The target was a bacterial universal stress protein.

Target sequence: MKLLVAVDLSDSTEIIVKKVEEIAKPLSAKVWIIHNAVPEPDVLEFKADPQAAREALAKKFHQEHRQIQEIAERMRTAGLDTTALLVHGPTVETILEEVEKLEVDMIVVGTHGRSAVYQLIMGSVSEGILHKSQCPVLVIPTRDAC

Starting binder: MTKDELVDKAYDYLKENGLRVYSDDYDEDNEKEITKEQAKEIIAKRGNVSLYDKEEGILRDVTEEGIREIKIR

Structure prediction before any mutation:
């Protein structure tokens, strides 16, 4: 059984990862953990020094790569077969392409992304995946319990 | 293709084009080049290895499922 776990490397990531560890072990599941690297452009630095801006952007990608690899290593230490993917592109479309390519049996997403302002707002990525997925989607609540 | 063959494909492409090959998985500062043998050790252990060249600014993430390219600039 193959799970694809979408994370945004926010504080909610820990909640998702803990729940996946609980679920994946009984299933003997292969875990793919995926993050869509959407760099925050530093427009002012880019205009002033394009070389420095390219280096800063690359450094951000390297930092996110390190973060997702650390999560995967934690899961491997917990006994799960886990591979980390850093991808780039339109988030919903890119994730669904990986689901098909990897022959994923279930997608795991959180209810909220990096900007969780209100309980009633689901993240645009999670909503898009729910709308378009052809396989089961497990949705993990990622805000504090009320 | 095997993980080793996919590493060969990505690494040999970079070297044939005269590019230096770096990897976050080996040297997070990207100051030391990674060897092909080191890249193979990493993918065997982690399931992936990221190969980076500074000229094109492309990260090539190699897994058992293929090579994914990420354009930084």
């Amino acid at each position: 059984m193959k799970l694809l776990v979408a994370v945004d490397l926010s504080d909610s990531t820990e909640i998702i990862v803990k729940k996946v560890e609980e679920i994946a072990k009984p299933l003997s599941a292969k875990v793919w953990i995926i993050h869509n690297a959407v760099p925050e452009p530093d427009v002012l630095e880019f205009k002033a020094d394009p070389q420095a801006a390219r280096e800063a952007l690359a450094k951000k990608f390297h930092q996110e790569h390190r973060q997702i690899q650390e999560i995967a290593e934690r899961m491997r230490t917990a006994g799960l077969d886990t591979t980390a993917l850093l991808v780039h592109g339109p988030t919903v479309e890119t994730i669904l392409e990986e689901v098909e390519k990897l022959e994923v049996d279930m997608i795991v997403v959180g209810t909220h992304g990096r900007s969780a302002v209100y309980q009633l707002i689901m993240g645009s990525v999670s909503e898009g995946i729910l709308h378009k997925s052809q396989c089961p989607v497990l949705v993990i609540p990622t805000r504090d319990a009320c | 293709m095997t993980k080793d063959e996919l590493v060969d494909k990505a690494y040999d492409y970079l070297k044939e084009n005269g590019l230096r090959v770096y990897s976050d998985d080996y040297d997070e500062d990207n100051e030391k080049e990674i060897t092909k043998e080191q890249a193979k050790e990493i993918i065997a252990k982690r399931g992936n290895v990221s190969l980076y060249d500074k000229e094109e600014g492309i990260l090539r993430d190699v897994t058992e499922e293929g090579i994914r390219e990420i354009k930084i600039r």

Every structure and outcome here came from prediction, and none was measured in a lab.

The first design put G47->E/R68->D into the binder and came out far behind in the prediction. Strand residue R68 had rested on target L85 and formed a salt bridge with target E98, while G47 only grazed target T83. Aspartate would face E98 with a like charge, which may explain why the variant could not be placed reliably.

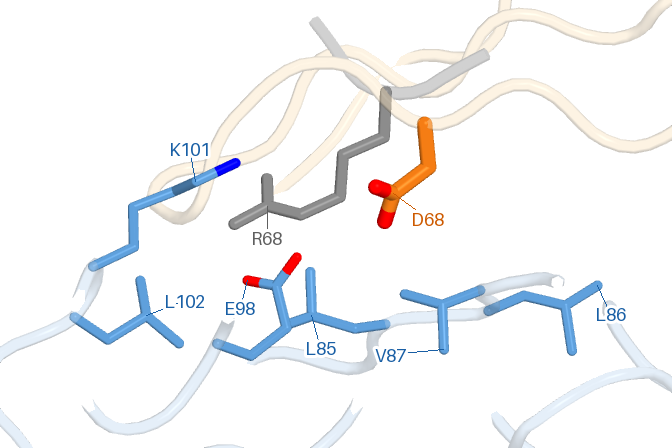
R68->D laid onto the earlier pose near target L85, E98 and K101, with the old side chain gray, the new one orange and target residues blue. In every panel, a dashed line is a polar contact in that particular model; the text goes by what most predictions agree on, which may be fewer bonds.

N30->E/I70->F was predicted to be neutral. Loop position 30 only brushed target H62 with either residue. On the strand, phenylalanine kept the isoleucine's contacts with target L86, V87 and H88 and reached target F61, but binder I72 lost target A58. The starting binder remained the best design so far.

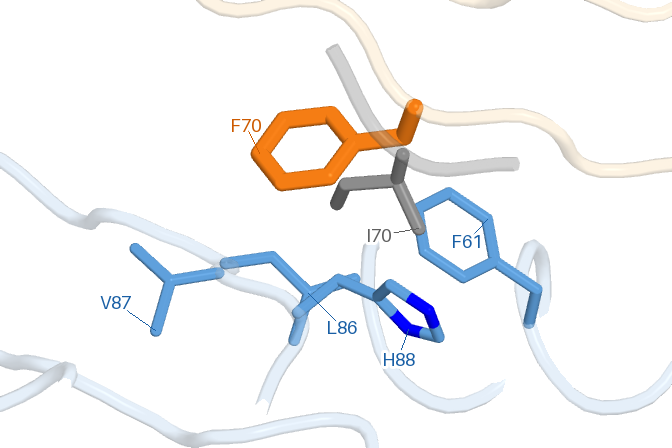
I70->F beside target F61, L86, V87 and H88.

Y52->K/I72->L was less likely to bind, by the model, and had no dependable placement. Strand residue Y52 had leaned on target H62, and loop residue I72 on target A58 and F61. Trading a ring for a flexible, charged chain seemed the harsher substitution, though the two were not separated.

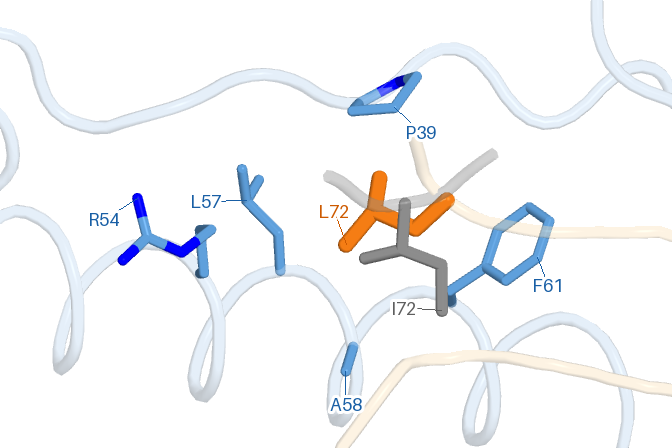
I72->L near target L57, A58 and F61.

D24->E/E64->Q was predicted to be helpful and became the best design so far. Loop residue D24 had touched and hydrogen-bonded to target H62. The longer glutamate bonded to both H62 and H65 and lay against R66 on the same target helix, while position 64 gave up a faint contact with target W32. Binder R46 also gained a salt bridge to target E73, and binder N48 a hydrogen bond to target R76, though contacts with target L102 and V87 disappeared. Extra reach at 24 was a plausible contributor.

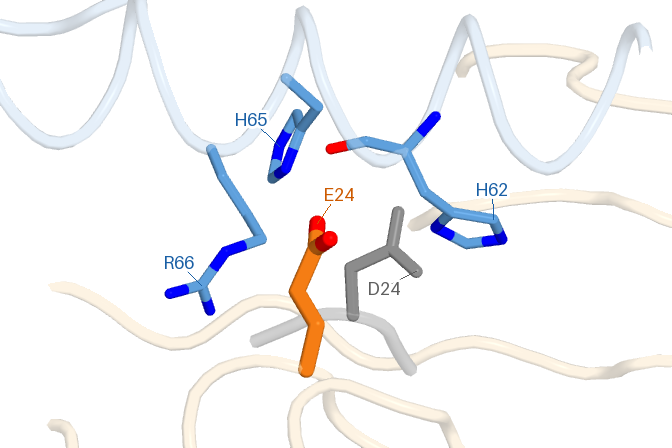
D24->E with target H62, H65 and R66.

N30->L/R68->Q was predicted to diminish binding sharply, leaving the complex uncertain. N30 had hardly met target H62, so suspicion fell on position 68, where neutral glutamine could not replace the salt bridge to target E98.

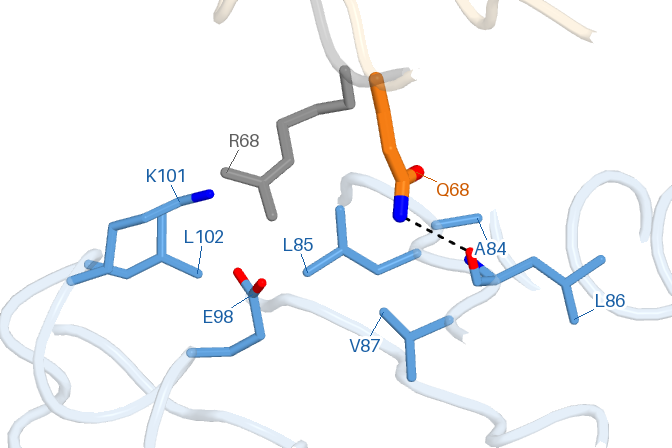
R68->Q near target L85 and E98.

With E24->D/D61->L, the binder fell far behind in the prediction and found no convincing position. Shortening residue 24 put its bond to target H65 at risk, and leucine removed the hydrogen bond from strand residue D61 to that same histidine. Since the starting binder had managed with D24, losing the polar group at 61 probably mattered.

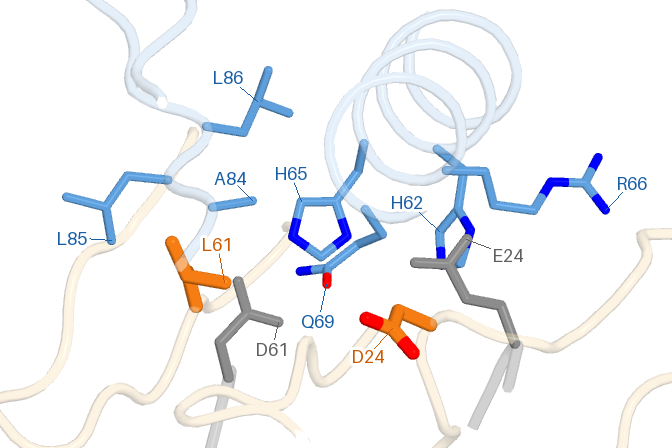
E24->D/D61->L around target H62, H65 and R66.

E24->K/N30->M was predicted to be very harmful, and no reliable complex emerged. Lysine could not accept hydrogen bonds from target H62 and H65 as glutamate could, and it brought positive charge toward target R66. That looked more disruptive than altering the marginal N30.

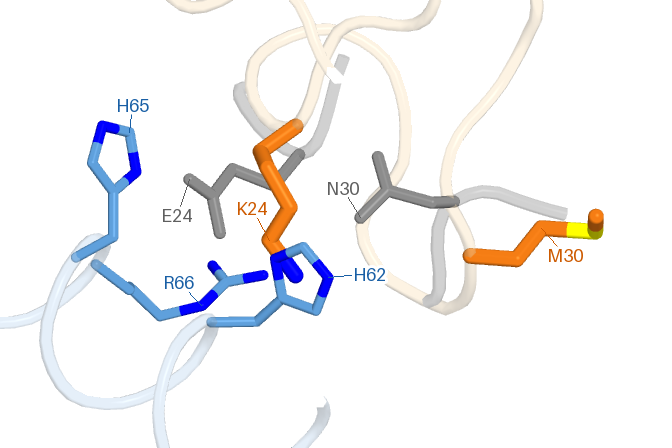
E24->K/N30->M near target H62, H65 and R66.

By the model, Y52->H/R73->M was much less likely to bind, with its placement unresolved. Y52 had lain against target H62, and the terminal R73 against target A58. Histidine offered a shorter, more polar ring and methionine dropped a charge, but either could have been responsible.

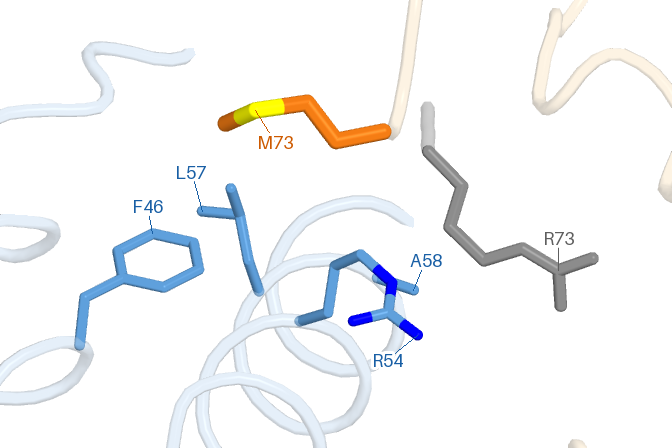
R73->M near target R54, L57 and A58.

E28->L/G66->S was predicted to be strongly deleterious, with no settled binding mode. Loop residue E28 had sat against target R66, whose charge suits an acid better than leucine. Binder G66 had no lasting target contact, so any harm from serine may have come through the shape of its strand.

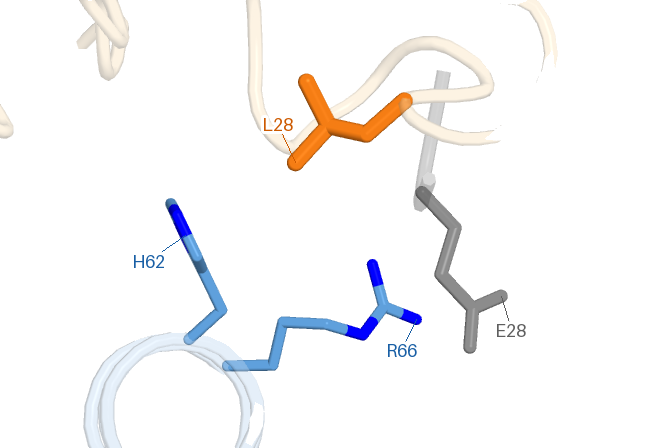
E28->L laid onto the earlier pose by target H62 and R66.

K71->L/R73->K came out well behind in the prediction and could not be positioned reliably. Strand residue K71 had only skimmed target H88, and R73 had rested on target A58. These modest contacts did not explain so large a drop.

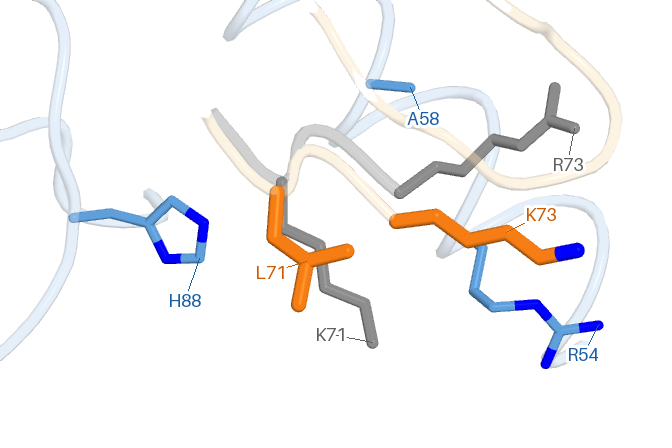
K71->L/R73->K laid onto the earlier pose near target R54, A58 and H88.

D4->E/N30->Y was predicted to boost binding, and both substitutions were carried forward. Helix position 4 had no steady target contact before or after. Where asparagine had just brushed target H62, tyrosine lay against it and hydrogen-bonded to it, while binder E24 lost its own bond to H62 and binder T63 left target T83. Rings pair well with histidine, making Y30 the likelier source of the gain.

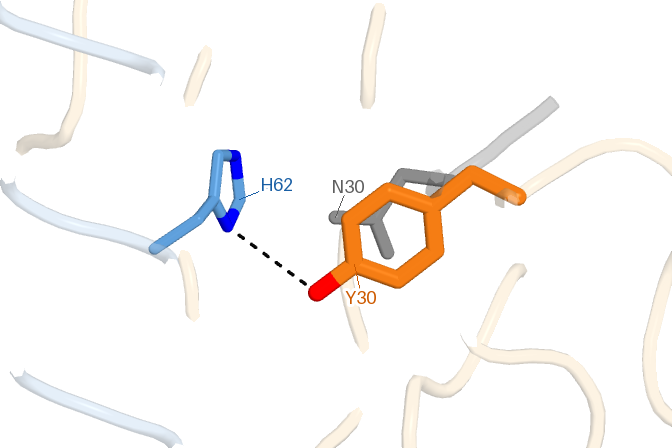
N30->Y beside target H62.

Y30->N/Y52->F was predicted to be highly detrimental. Asparagine lost touch with target H62, and F52 stayed against that histidine without the hydrogen bond that Y52 was making by then. Binder Y26 moved onto H62, but E24 lost target H65 and R66, and I72 lost target A58. N30 had served in earlier designs, which hinted that the hydroxyl at 52 mattered.

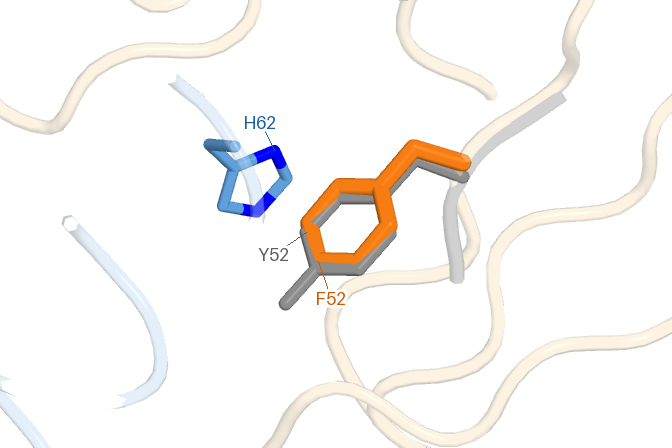
Y52->F beside target H62.

Y52->A/K71->H also landed far behind in the prediction, without a trustworthy pose. Alanine removed both the ring and the hydroxyl that had engaged target H62, probably a greater loss than K71's light touch on target F61 and H88.

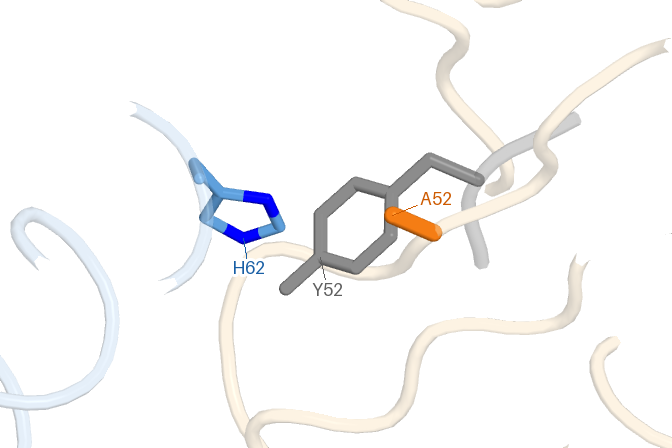
Y52->A near target H62.

The model made S23->K/Y30->E much less likely to bind and could not place it with confidence. Loop residue S23 had no regular target partner, while glutamate removed Y30's ring from target H62. E30 had been tolerated earlier in place of asparagine, so the lost ring, the new lysine or both may have been the cost.

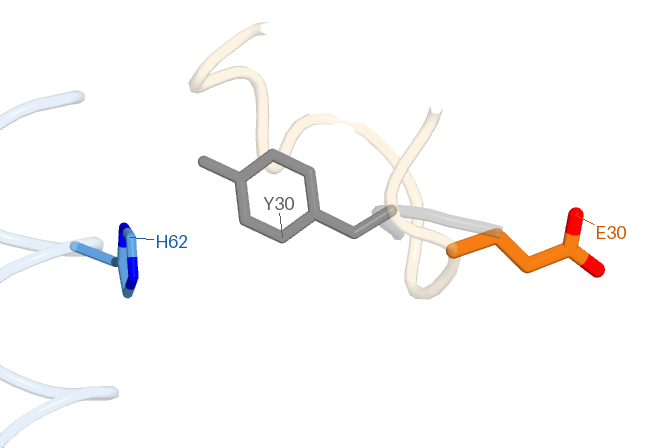
Y30->E near target H62.

L59->F/K71->E was predicted to weaken binding greatly, and the arrangement became uncertain. Strand residue L59 had fitted against target H65, where phenylalanine may have been too bulky. Charge reversal at 71, at the fringe of target F61 and H88, could also have contributed.

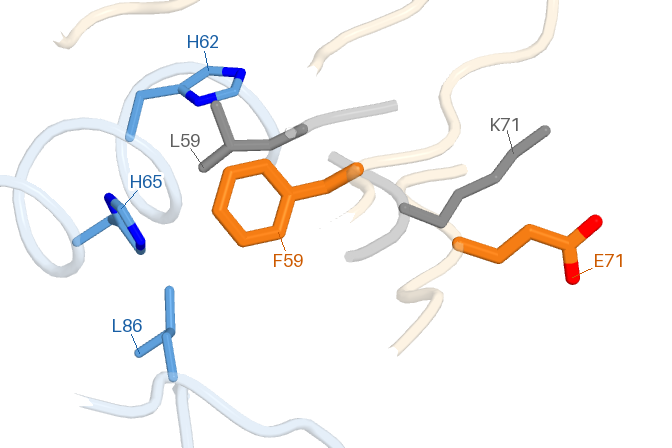
L59->F/K71->E near target H62, H65 and L86.

Y30->F/I72->M came out ahead in the prediction and took over as the best design so far. F30 stayed against target H62 without the hydrogen bond, suggesting that the ring was enough there. Methionine kept I72's contacts with target F61 and H62 and exchanged target A58 for L86. Its flexible, nonpolar chain may have fitted that patch better, although neither substitution was tested alone.

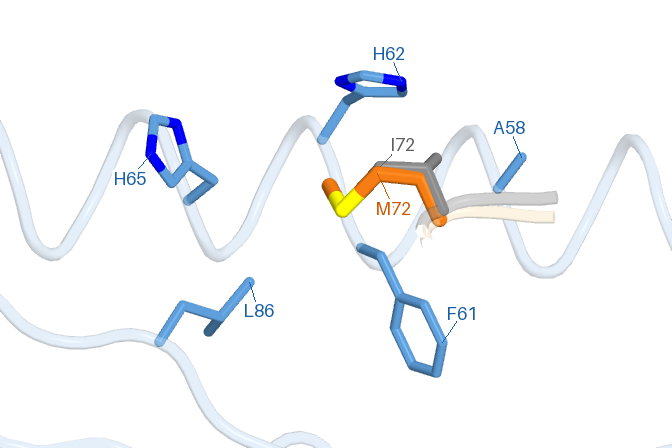
I72->M among target A58, F61, H62 and L86.

E28->R/R68->I was predicted to be severely harmful, with no credible placement. Arginine at 28 would meet the like charge of target R66. Isoleucine at 68 might still have suited target L85, but could not pair with target E98.

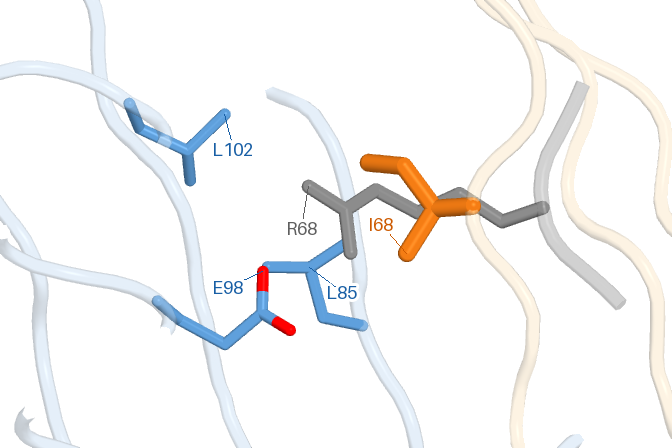
R68->I near target L85, E98 and L102.

D61->Q/I70->Y trailed badly in the prediction, and the binder shifted. Residue 61 left target H65 to touch target L86 and bond to its backbone. Residue 70 moved from L86 to target V87 and hydrogen-bonded to target E98. Binder R46 and N48 made new contacts, but the salt bridges from binder R46 to target E73 and binder E65 to target K30 broke, as did N48's bond to target R76. The new polar contacts apparently did not repay those losses.

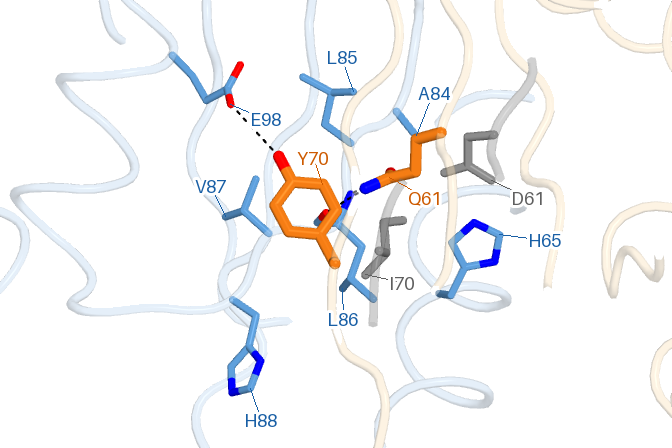
D61->Q/I70->Y near target H65, L86, V87 and E98.

E24->D/Y52->F was predicted to diminish binding substantially. D24 kept the hydrogen bond to target H65 and the contact with target R66, but no longer nestled against H65. F52 again touched target H62 without bonding to it. Binder E28 gained a salt bridge to target R66, yet the shorter acid, the missing hydroxyl or both evidently outweighed it.

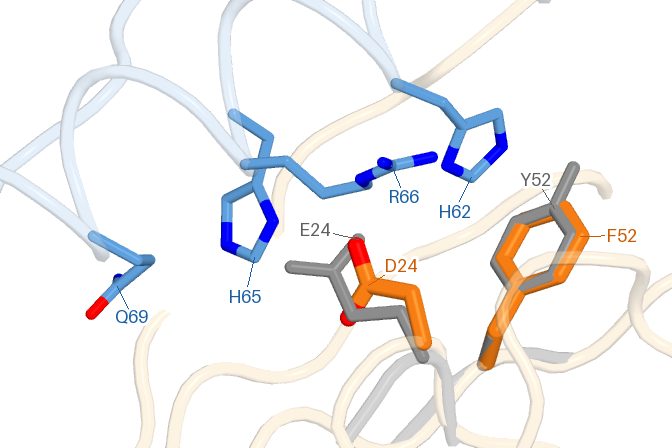
E24->D/Y52->F with target H62, H65 and R66.

The best design overall carried D4->E/D24->E/N30->F/E64->Q/I72->M. It came out far ahead of the starting binder in the prediction, with a confidently modelled interface.

Its sequence: MTKEELVDKAYDYLKENGLRVYSEDYDEDFEKEITKEQAKEIIAKRGNVSLYDKEEGILRDVTQEGIREIKMR

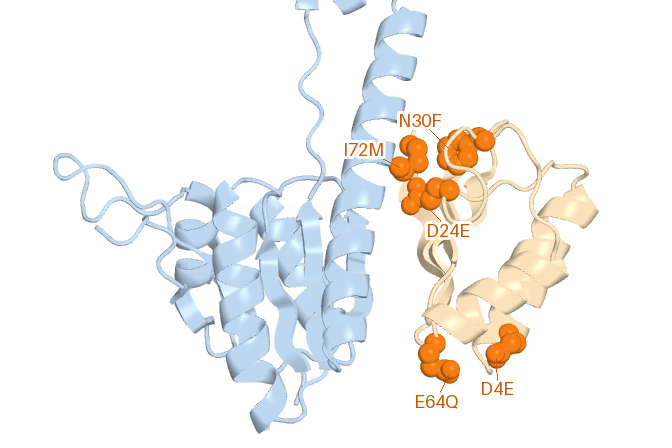
The whole final complex, with the target pale blue, the binder pale orange and side chains that differ from the start as orange spheres.

The predictions favored a binder gathered around target H62, H65 and R66. For H62, that meant an aromatic ring at binder position 30 and tyrosine, hydroxyl included, at 52. For H65 and R66, it meant glutamate at 24 and 28, aspartate at 61 and leucine at 59. Nonpolar I70 and M72 covered target L86, with M72 also reaching target F61. Salt bridges joined binder R68 to target E98, binder R46 to target E73 and binder E65 to target K30, while binder N48 bonded to target Q69 and R76. Positions 46, 48 and 65 were never varied.

The predictions disfavored every design that replaced Y52 or R68, put positive charge near target R66, or removed the aspartate facing target H65. Because substitutions always came in pairs, these preferences were inferences, best supported where a pattern recurred.